How does a small helical protein grip a surface where oily side chains sit among acids and bases? That is the problem posed by this site on a putative endonuclease from Alphaproteobacteria, and the candidate binder is a 68-residue minibinder.

The target, possibly a single domain of the protein: MAGYTYIITNRKNGALYTGVTSEMSRRALEHRDGAGSKFAAKYGLYRLVYVEFHDEIDNAILREKRIKKWRRAWKIALIEESNPNWRDLFYELNC

The starting binder: SEEEKEELLSGIEDLYKEQQKDLKELEKQLEKAKGGSSKIRERLKTKIEETKAFMEILENSYKSKKSQ

Backbone model:
């Protein structure tokens, strides 16, 4: 089954949370409702600034584990490669 | 590699535990929705079933990778 590795934040250059899910739209809504993770809810993280699709969920899981260990600067570079203005990608998931 | 396999198994386990937490919260919400909107209760039931199905997929993936 497919999977998604993603990053959410509270603002440009804000706190970052890396996650993995099988259902990106539902997971993004959970975060926006404060029902995602305790860390994300505590800091109001819900702006979806990075999404990476994988044909196999195992690859998304591995990617998430690796990105979580990255230096902050590397996570920012990853985000800005595809989303330099840190747009909220939530509104693009259904397009 | 064995290192990549262990990393994946750890990741599957972490995601499974996350789903367990979500399931418990959804079940609590469904109990609190007793006597409420039928539409809200059905959405919660659907989310619960989807969460259980995903947990089963994660469990099967874990077993399969561990036996490699």
């Amino acid at each position: 089954m497919a999977g998604y590795t993603y990053i959410i934040t509270n603002r440009k250059n804000g706190a970052l949370y890396t996650g993995v899910t099988s259902e990106m739209s539902r997971r993004a809504l959970e975060h926006r409702d404060g029902a995602g993770s305790k860390f994300a809810a505590k800091y109001g993280l819900y702006r979806l600034v990075y999404v990476e699709f994988h044909d196999e969920i195992d690859n998304a899981i591995l990617r998430e584990k690796r990105i979580k260990k990255w230096r902050r600067a590397w996570k920012i570079a990853l985000i800005e490669e595809s989303n330099p203005n840190w747009r909220d990608l939530f509104y693009e998931l259904n397009c | 590699s064995e290192e990549e396999k262990e990393e994946l198994l750890s990741g599957i386990e972490d995601l499974y535990k996350e789903q367990q937490k979500d399931l418990k919260e959804l079940e609590k919400q469904l109990e609190k929705a007793k006597g409420g909107s039928s539409k809200i209760r059905e959405r919660l039931k659907t989310k619960i079933e989807e969460t259980k199905a995903f947990m089963e997929i994660l469990e099967n993936s874990y077993k399969s990778k561990k036996s490699q």

Nothing here is measured in a laboratory: the structures and all effects on binding are a model's predictions. Each round makes one mutation in the best design so far, and the change is carried forward only if the binder ranks better.

## Round 1: F54→L

F54, on the binder's second helix, rests against target M1 and S22. What happens when leucine replaces it?

The design ranks better, and L54 is kept. Leucine touches the same two residues, while binder K65 loses its salt bridge to target D58. These contacts do not explain the gain, though a smaller side chain may fit more easily.

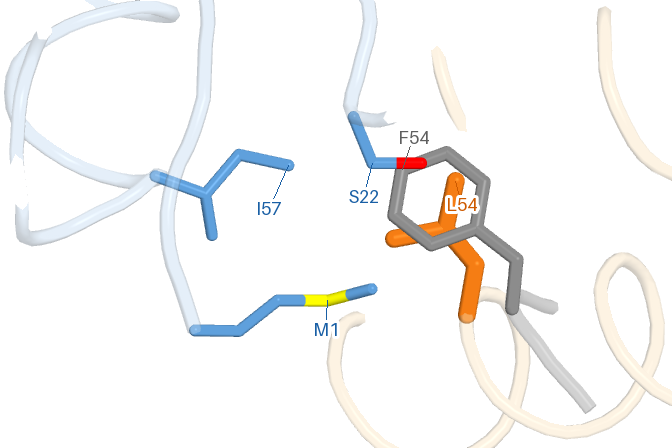
F54→L, with the old side chain in gray, the new one in orange, and target M1, S22 and I57 in blue. Dashes in these pictures mark polar contacts in a single prediction; some don't hold up in repeat predictions, and the text doesn't count them.

## Round 2: E50→W

Binder E50, also on the second helix, forms a salt bridge with target R26. How does tryptophan fare here?

It ranks worse. The ring lies against target E23, a contact that probably cannot repay the lost charge pair.

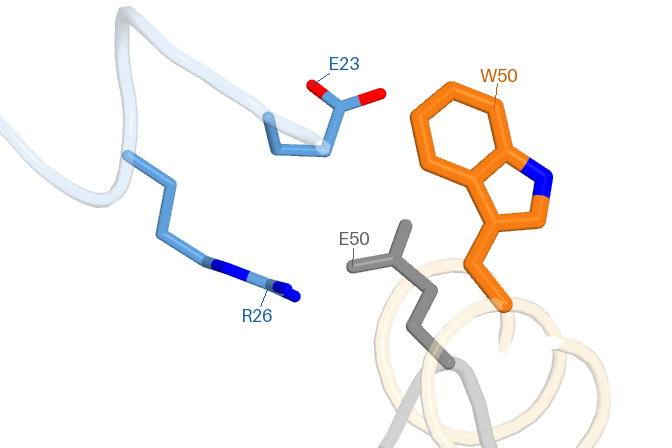
E50→W with target E23 and R26.

## Round 3: E4→D

Early in the first helix, binder E4 touches target L62 and pairs with target R66. Does shortening the acid matter?

The ranking stays about the same. Aspartate keeps both interactions, so either acid seems long enough.

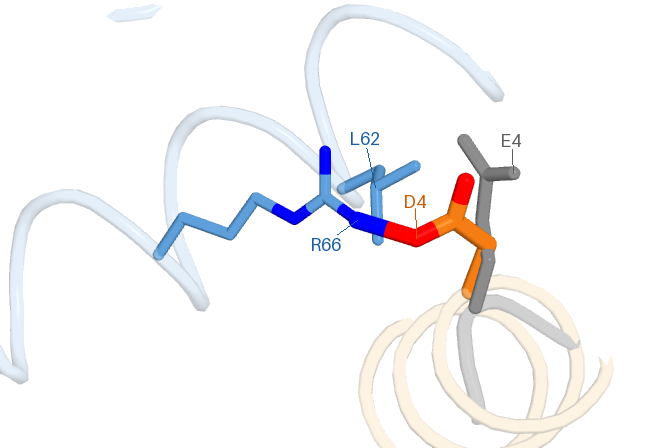
E4→D beside target L62 and R66.

## Round 4: L58→M

L58, on the binder's second helix, only grazes target I61. What does methionine do?

It leaves the rank essentially unchanged. M58 reaches target M1 and the binder shifts: its E3 gains a salt bridge to target K69, while its S10 and D14 release target K65. The gains and losses may cancel.

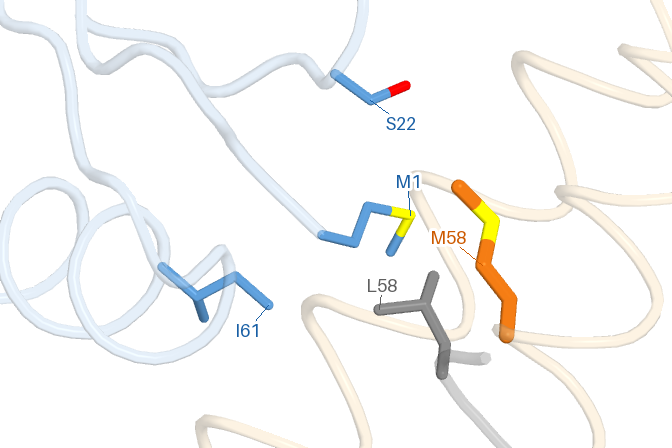
L58→M with target M1, S22 and I61.

## Round 5: S61→M

Binder S61, late in the second helix, hydrogen-bonds to target D58. How does methionine compare?

The mutant ranks worse. M61 lies against target I57 and D58, but the hydrogen bond is gone. The target's carboxylate likely prefers a polar neighbour to an oily one.

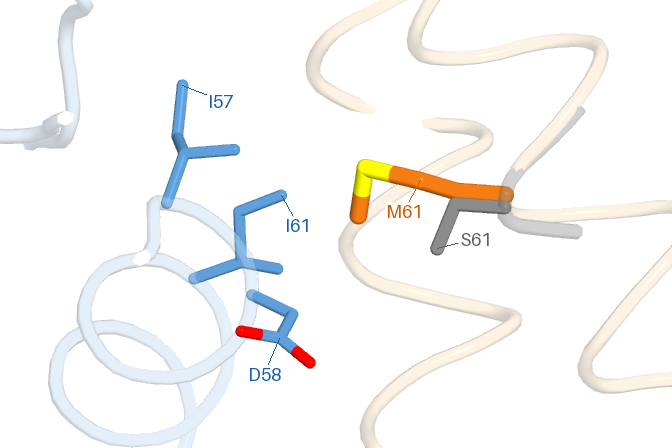
S61→M near target I57, D58 and I61.

## Round 6: E7→Q

On the first helix, binder E7 touches target L62 and forms salt bridges with target R66 and K69. What follows from removing its charge?

The rank hardly moves. Glutamine only skims target L62, K65, R66 and K69, which suggests that the salt bridges add little, as is common for charge pairs exposed to water.

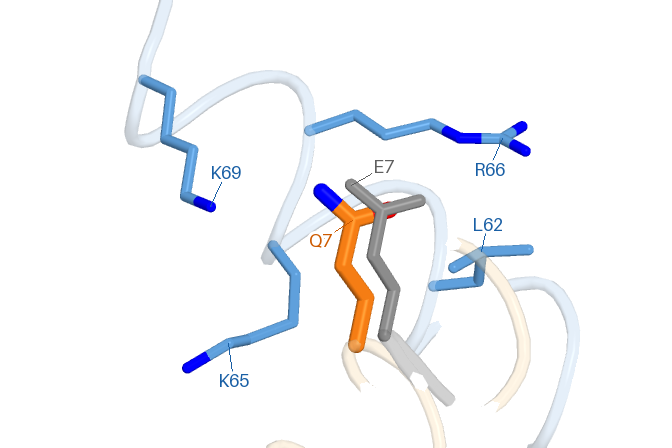
E7→Q with target L62, K65, R66 and K69.

## Round 7: L15→K

L15, on the binder's first helix, sits against the hydrophobic target residues V20 and I61. What is the effect of lysine?

The two designs rank about level. K15 keeps both contacts and pairs with target E64, though it also approaches the positive target K68. Its flexible carbon chain apparently stands in for leucine, while attraction and repulsion may balance at the tip.

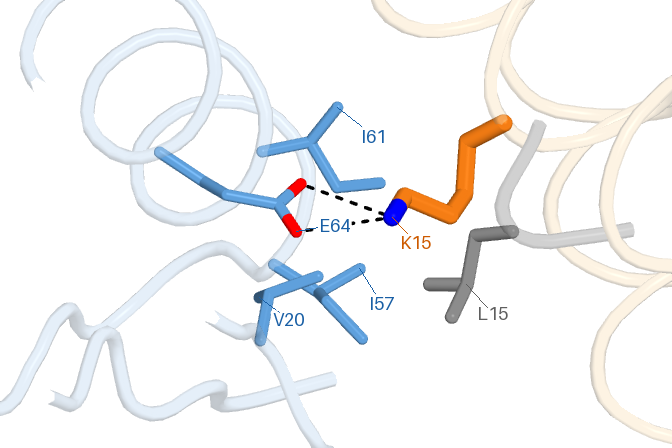
L15→K among target V20, I57, I61 and E64.

## Round 8: L8→R

Binder L8, on the first helix, nestles against target D58 and I61. How does the design respond to arginine?

It ranks far worse. The model cannot place the binder with confidence, so no new contacts can be described. Plausibly, a long, charged side chain does not fit where leucine sits.

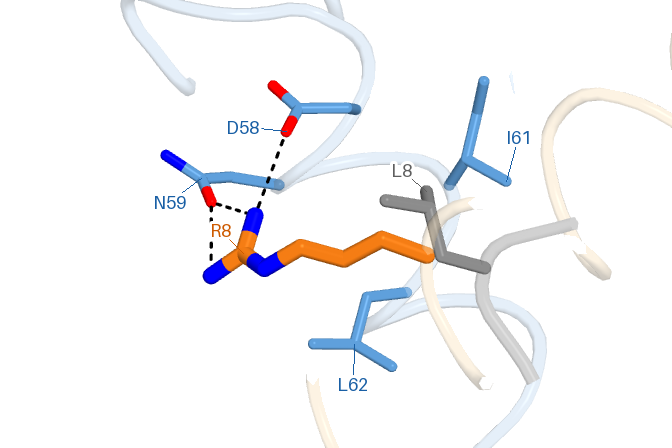
L8→R with target D58, N59, I61 and L62.

## Round 9: D22→H

Further along the first helix, binder D22 lies near another acid, target E30. What does histidine change?

This version ranks better, and H22 is carried forward. Histidine leans on target R26, and the gain probably reflects both that contact and relief from repulsion. Elsewhere, binder L8 and L15 pick up target L62 and T21 respectively, while binder D14 and E50 lose their salt bridges.

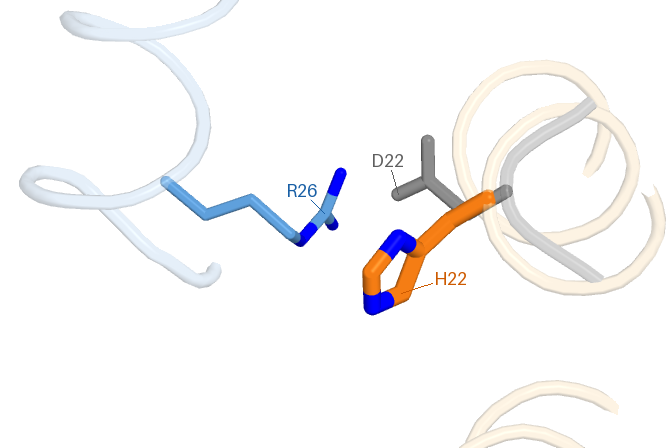
D22→H beside target R26, with the old binder laid onto the new pose.

## Round 10: K65→S

In the best design so far, binder K65, near the end of the second helix, again pairs with target D58. Where does serine leave the ranking?

The design ranks far worse. S65 makes no lasting contact with the target, and distant contacts change too, including a lost hydrogen bond from binder K21 to the backbone of target A35. The lysine may anchor this pose, although round 1 shows that its bridge is not always essential.

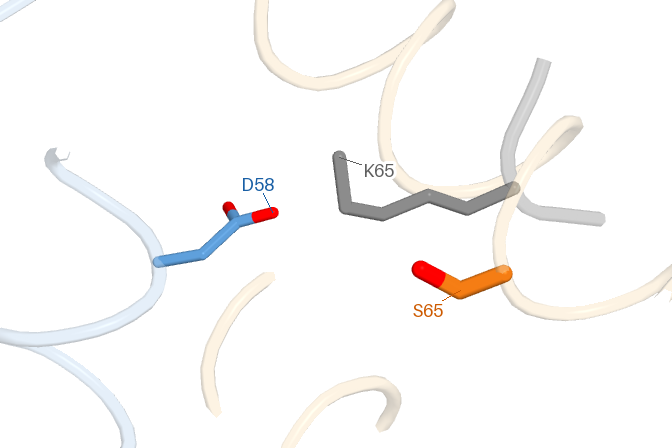
K65→S with target D58.

## Round 11: E18→D

Binder E18, on the first helix, lies along target R27 and forms a salt bridge with it. What comes of trimming it by one carbon?

The shorter acid ranks better and is retained. D18 scarcely reaches target R27, but binder Q19 gains a hydrogen bond to target S22, binder E4 pairs with target R66, and binder I57 meets target M1. The benefit seems indirect, perhaps from letting the helices settle differently.

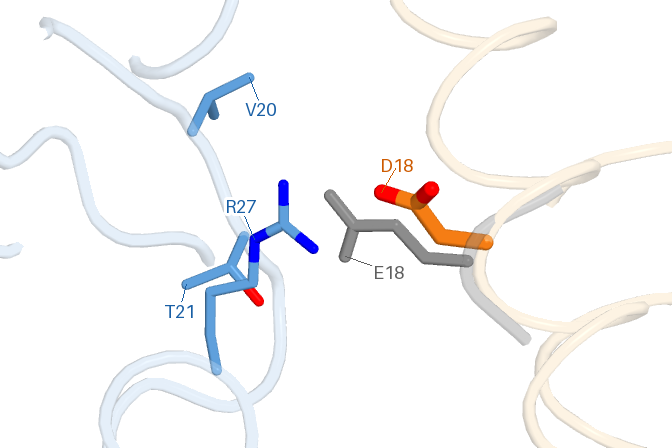
E18→D near target V20, T21 and R27.

## Round 12: I57→T

The binder's I57, on the second helix, contacts target M1. Does threonine make a difference?

Very little: it ranks about the same. T57 still touches target M1, so a smaller, more polar branched residue appears sufficient.

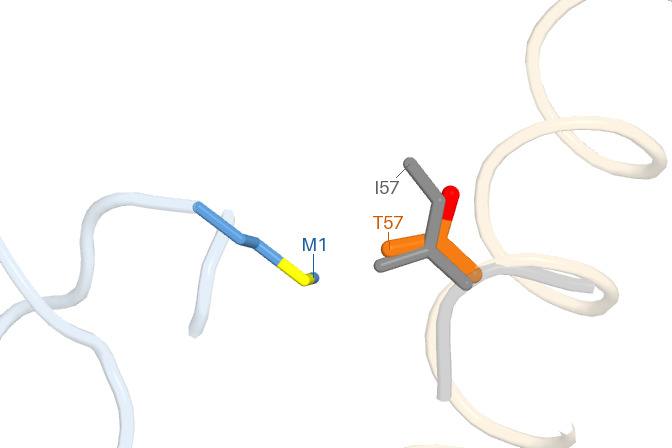
I57→T next to target M1.

## Round 13: S61→K

Binder S61 now only brushes target D58. How does lysine do at this second-helix position?

The ranking holds roughly steady. K61 rests on target I57 and pairs with target D58, while binder K65 loses its own bridge to that acid. One lysine seems simply to replace the other, and unlike methionine it offers the acid a polar partner.

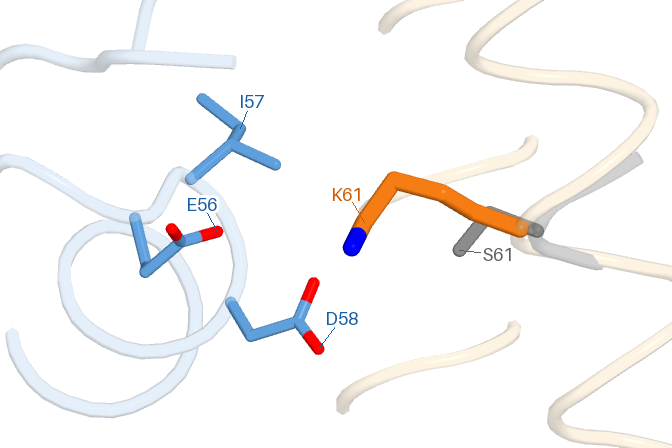
S61→K with target E56, I57 and D58.

## Round 14: L8→W

Binder L8 is now in contact with target D58, I61 and L62. What happens with a larger hydrophobic residue?

Tryptophan ranks far worse, and no reliable binding pose emerges. Taken with the arginine result, this suggests that space here is limited, whether the side chain is charged or not.

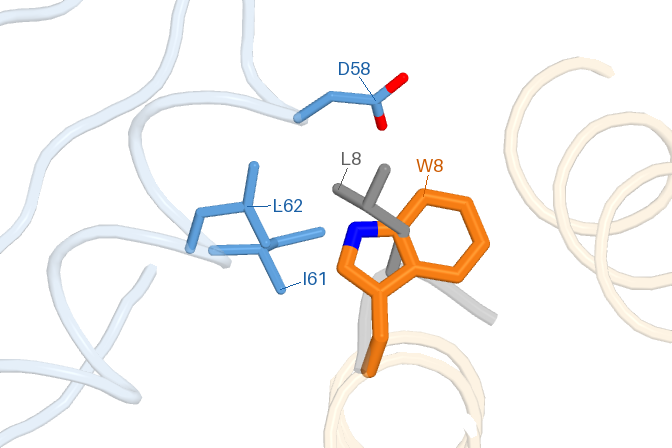
L8→W among target D58, I61 and L62.

## Round 15: L54→H

By now, binder L54 makes only glancing contact with target M1 and E23. How does histidine compare?

It ranks about equal to leucine. H54 settles against target M1, while binder K21 loses its hydrogen bond to target A35. Leucine and histidine are both smaller than the original phenylalanine, so size may matter more here than polarity.

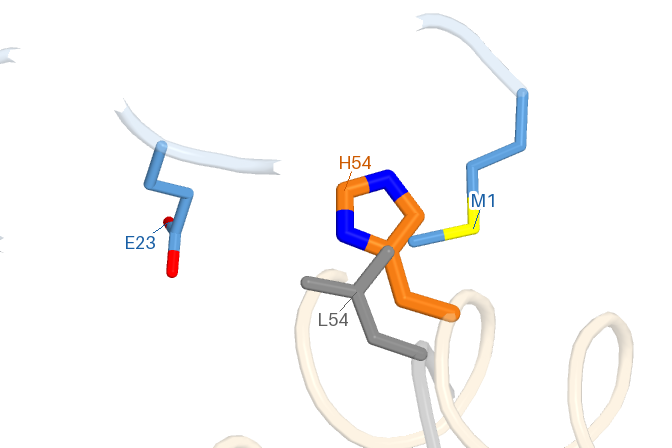
L54→H with target M1 and E23.

## Round 16: L8→V

What if binder L8, still touching target D58, I61 and L62, shrinks to valine?

There is no real change in rank. V8 keeps target D58 and L62 but no longer reaches target I61. The position appears to tolerate a little empty space much more readily than extra bulk.

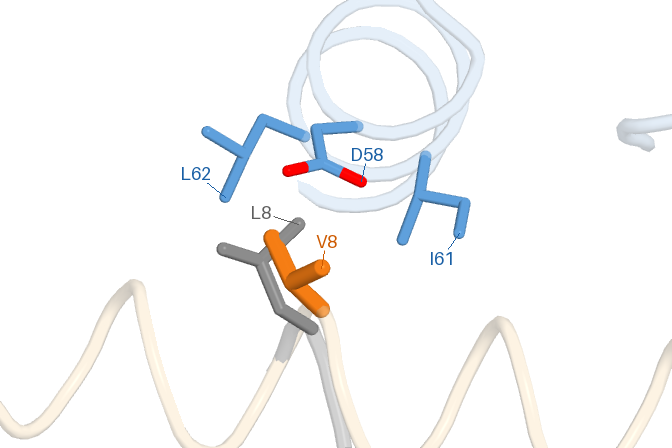
L8→V beside target D58, I61 and L62.

## Round 17: L15→F

Binder L15 now lies on target T21, I57 and I61. What does an aromatic ring do on this patch?

Phenylalanine ranks worse. It keeps those contacts and adds target V20, but binder Q19 loses its hydrogen bonds to target S22 and E23. A rigid ring may nudge the helix out of place in a way that flexible lysine does not.

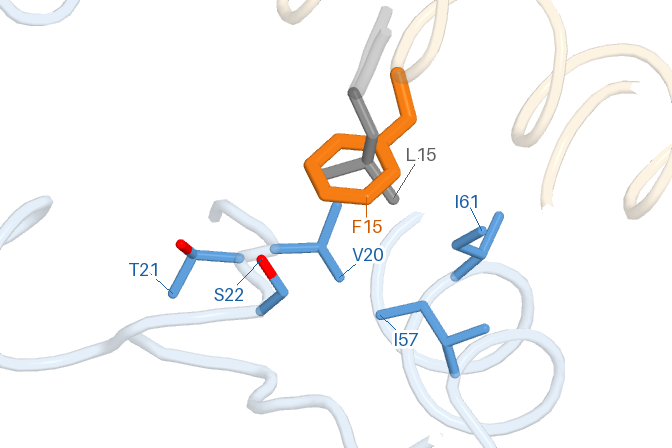
L15→F with target V20, T21, S22, I57 and I61.

## Round 18: H22→E

Binder H22 rests against target R26 and hydrogen-bonds to it. How does glutamate fare in its place?

The result ranks far worse. Instead of pairing with the arginine, E22 ends up near target E30, and binder L8 and L15 each lose some packing. As with the original aspartate, repulsion between acids is the likely cause.

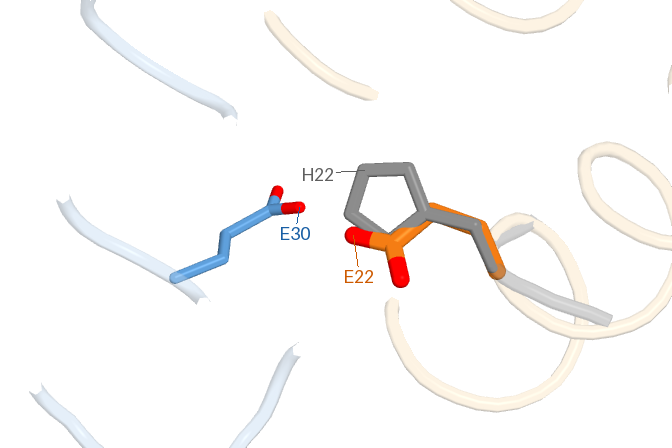
H22→E near target E30, with the old binder overlaid on the new pose.

## Round 19: G11→T

Binder G11, between L8 and L15 on the first helix, has only faint contact with target I61. What happens when it gains a threonine side chain?

The mutant ranks far worse. T11 touches target I61 and hydrogen-bonds to target K65, but binder E4 leaves target L62, and binder E7 loses target K65 and K69. Glycine probably allows a close approach that threonine obstructs.

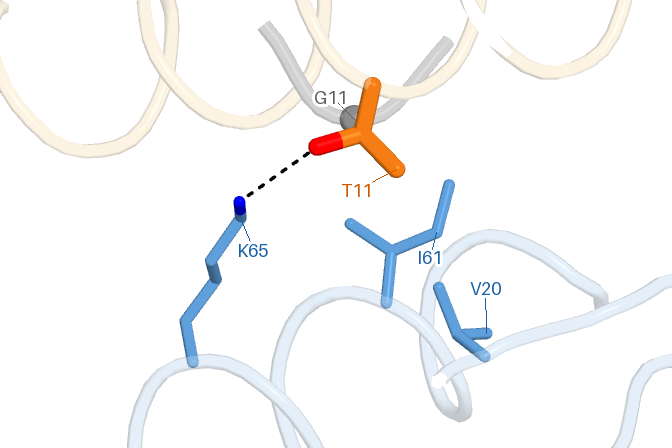
G11→T with target V20, I61 and K65.

## What the predictions favor

The best design overall carries F54→L, D22→H and E18→D. It ranks far better than the start, and its interface is predicted with confidence.

Its sequence: SEEEKEELLSGIEDLYKDQQKHLKELEKQLEKAKGGSSKIRERLKTKIEETKALMEILENSYKSKKSQ

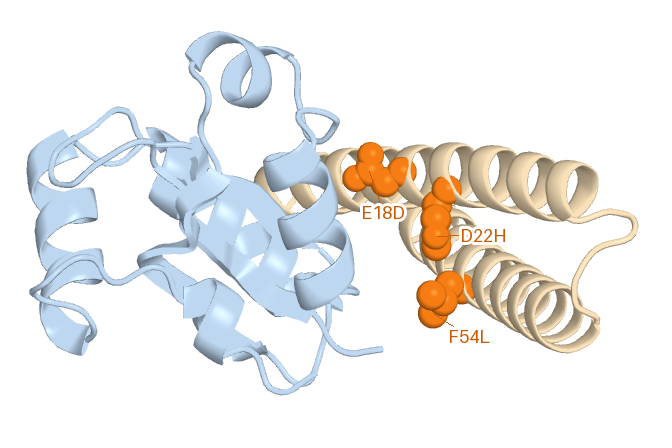
The final complex, with the target in pale blue, the binder in pale orange, and the side chains that differ from the start as orange spheres.

The predictions favor a compact, nonpolar face on the binder's first helix, laid over target I61 and its neighbours. Binder position 8 suits leucine or valine, position 11 glycine, and position 15 leucine, with lysine tolerated. Arginine or tryptophan at 8, threonine at 11 and phenylalanine at 15 are best avoided, even where they add contacts.

Polar contacts surround this core. Binder position 22 favors histidine against target R26 over either acid near target E30. At binder position 18, aspartate is preferred to glutamate despite the lost salt bridge. Nearby, binder Q19 hydrogen-bonds to target S22 and E23, and binder K21 to the backbone of target A35, though neither is tested by mutation. Binder E4 and E7 pair with target R66 and K69, but each accepts a conservative change.

On the binder's second helix, the predictions favor keeping lysine at 65 opposite target D58, a polar residue rather than methionine at 61, and glutamate rather than tryptophan at 50. The positions facing target M1 are more forgiving, with a medium-sized side chain preferred to phenylalanine at binder position 54.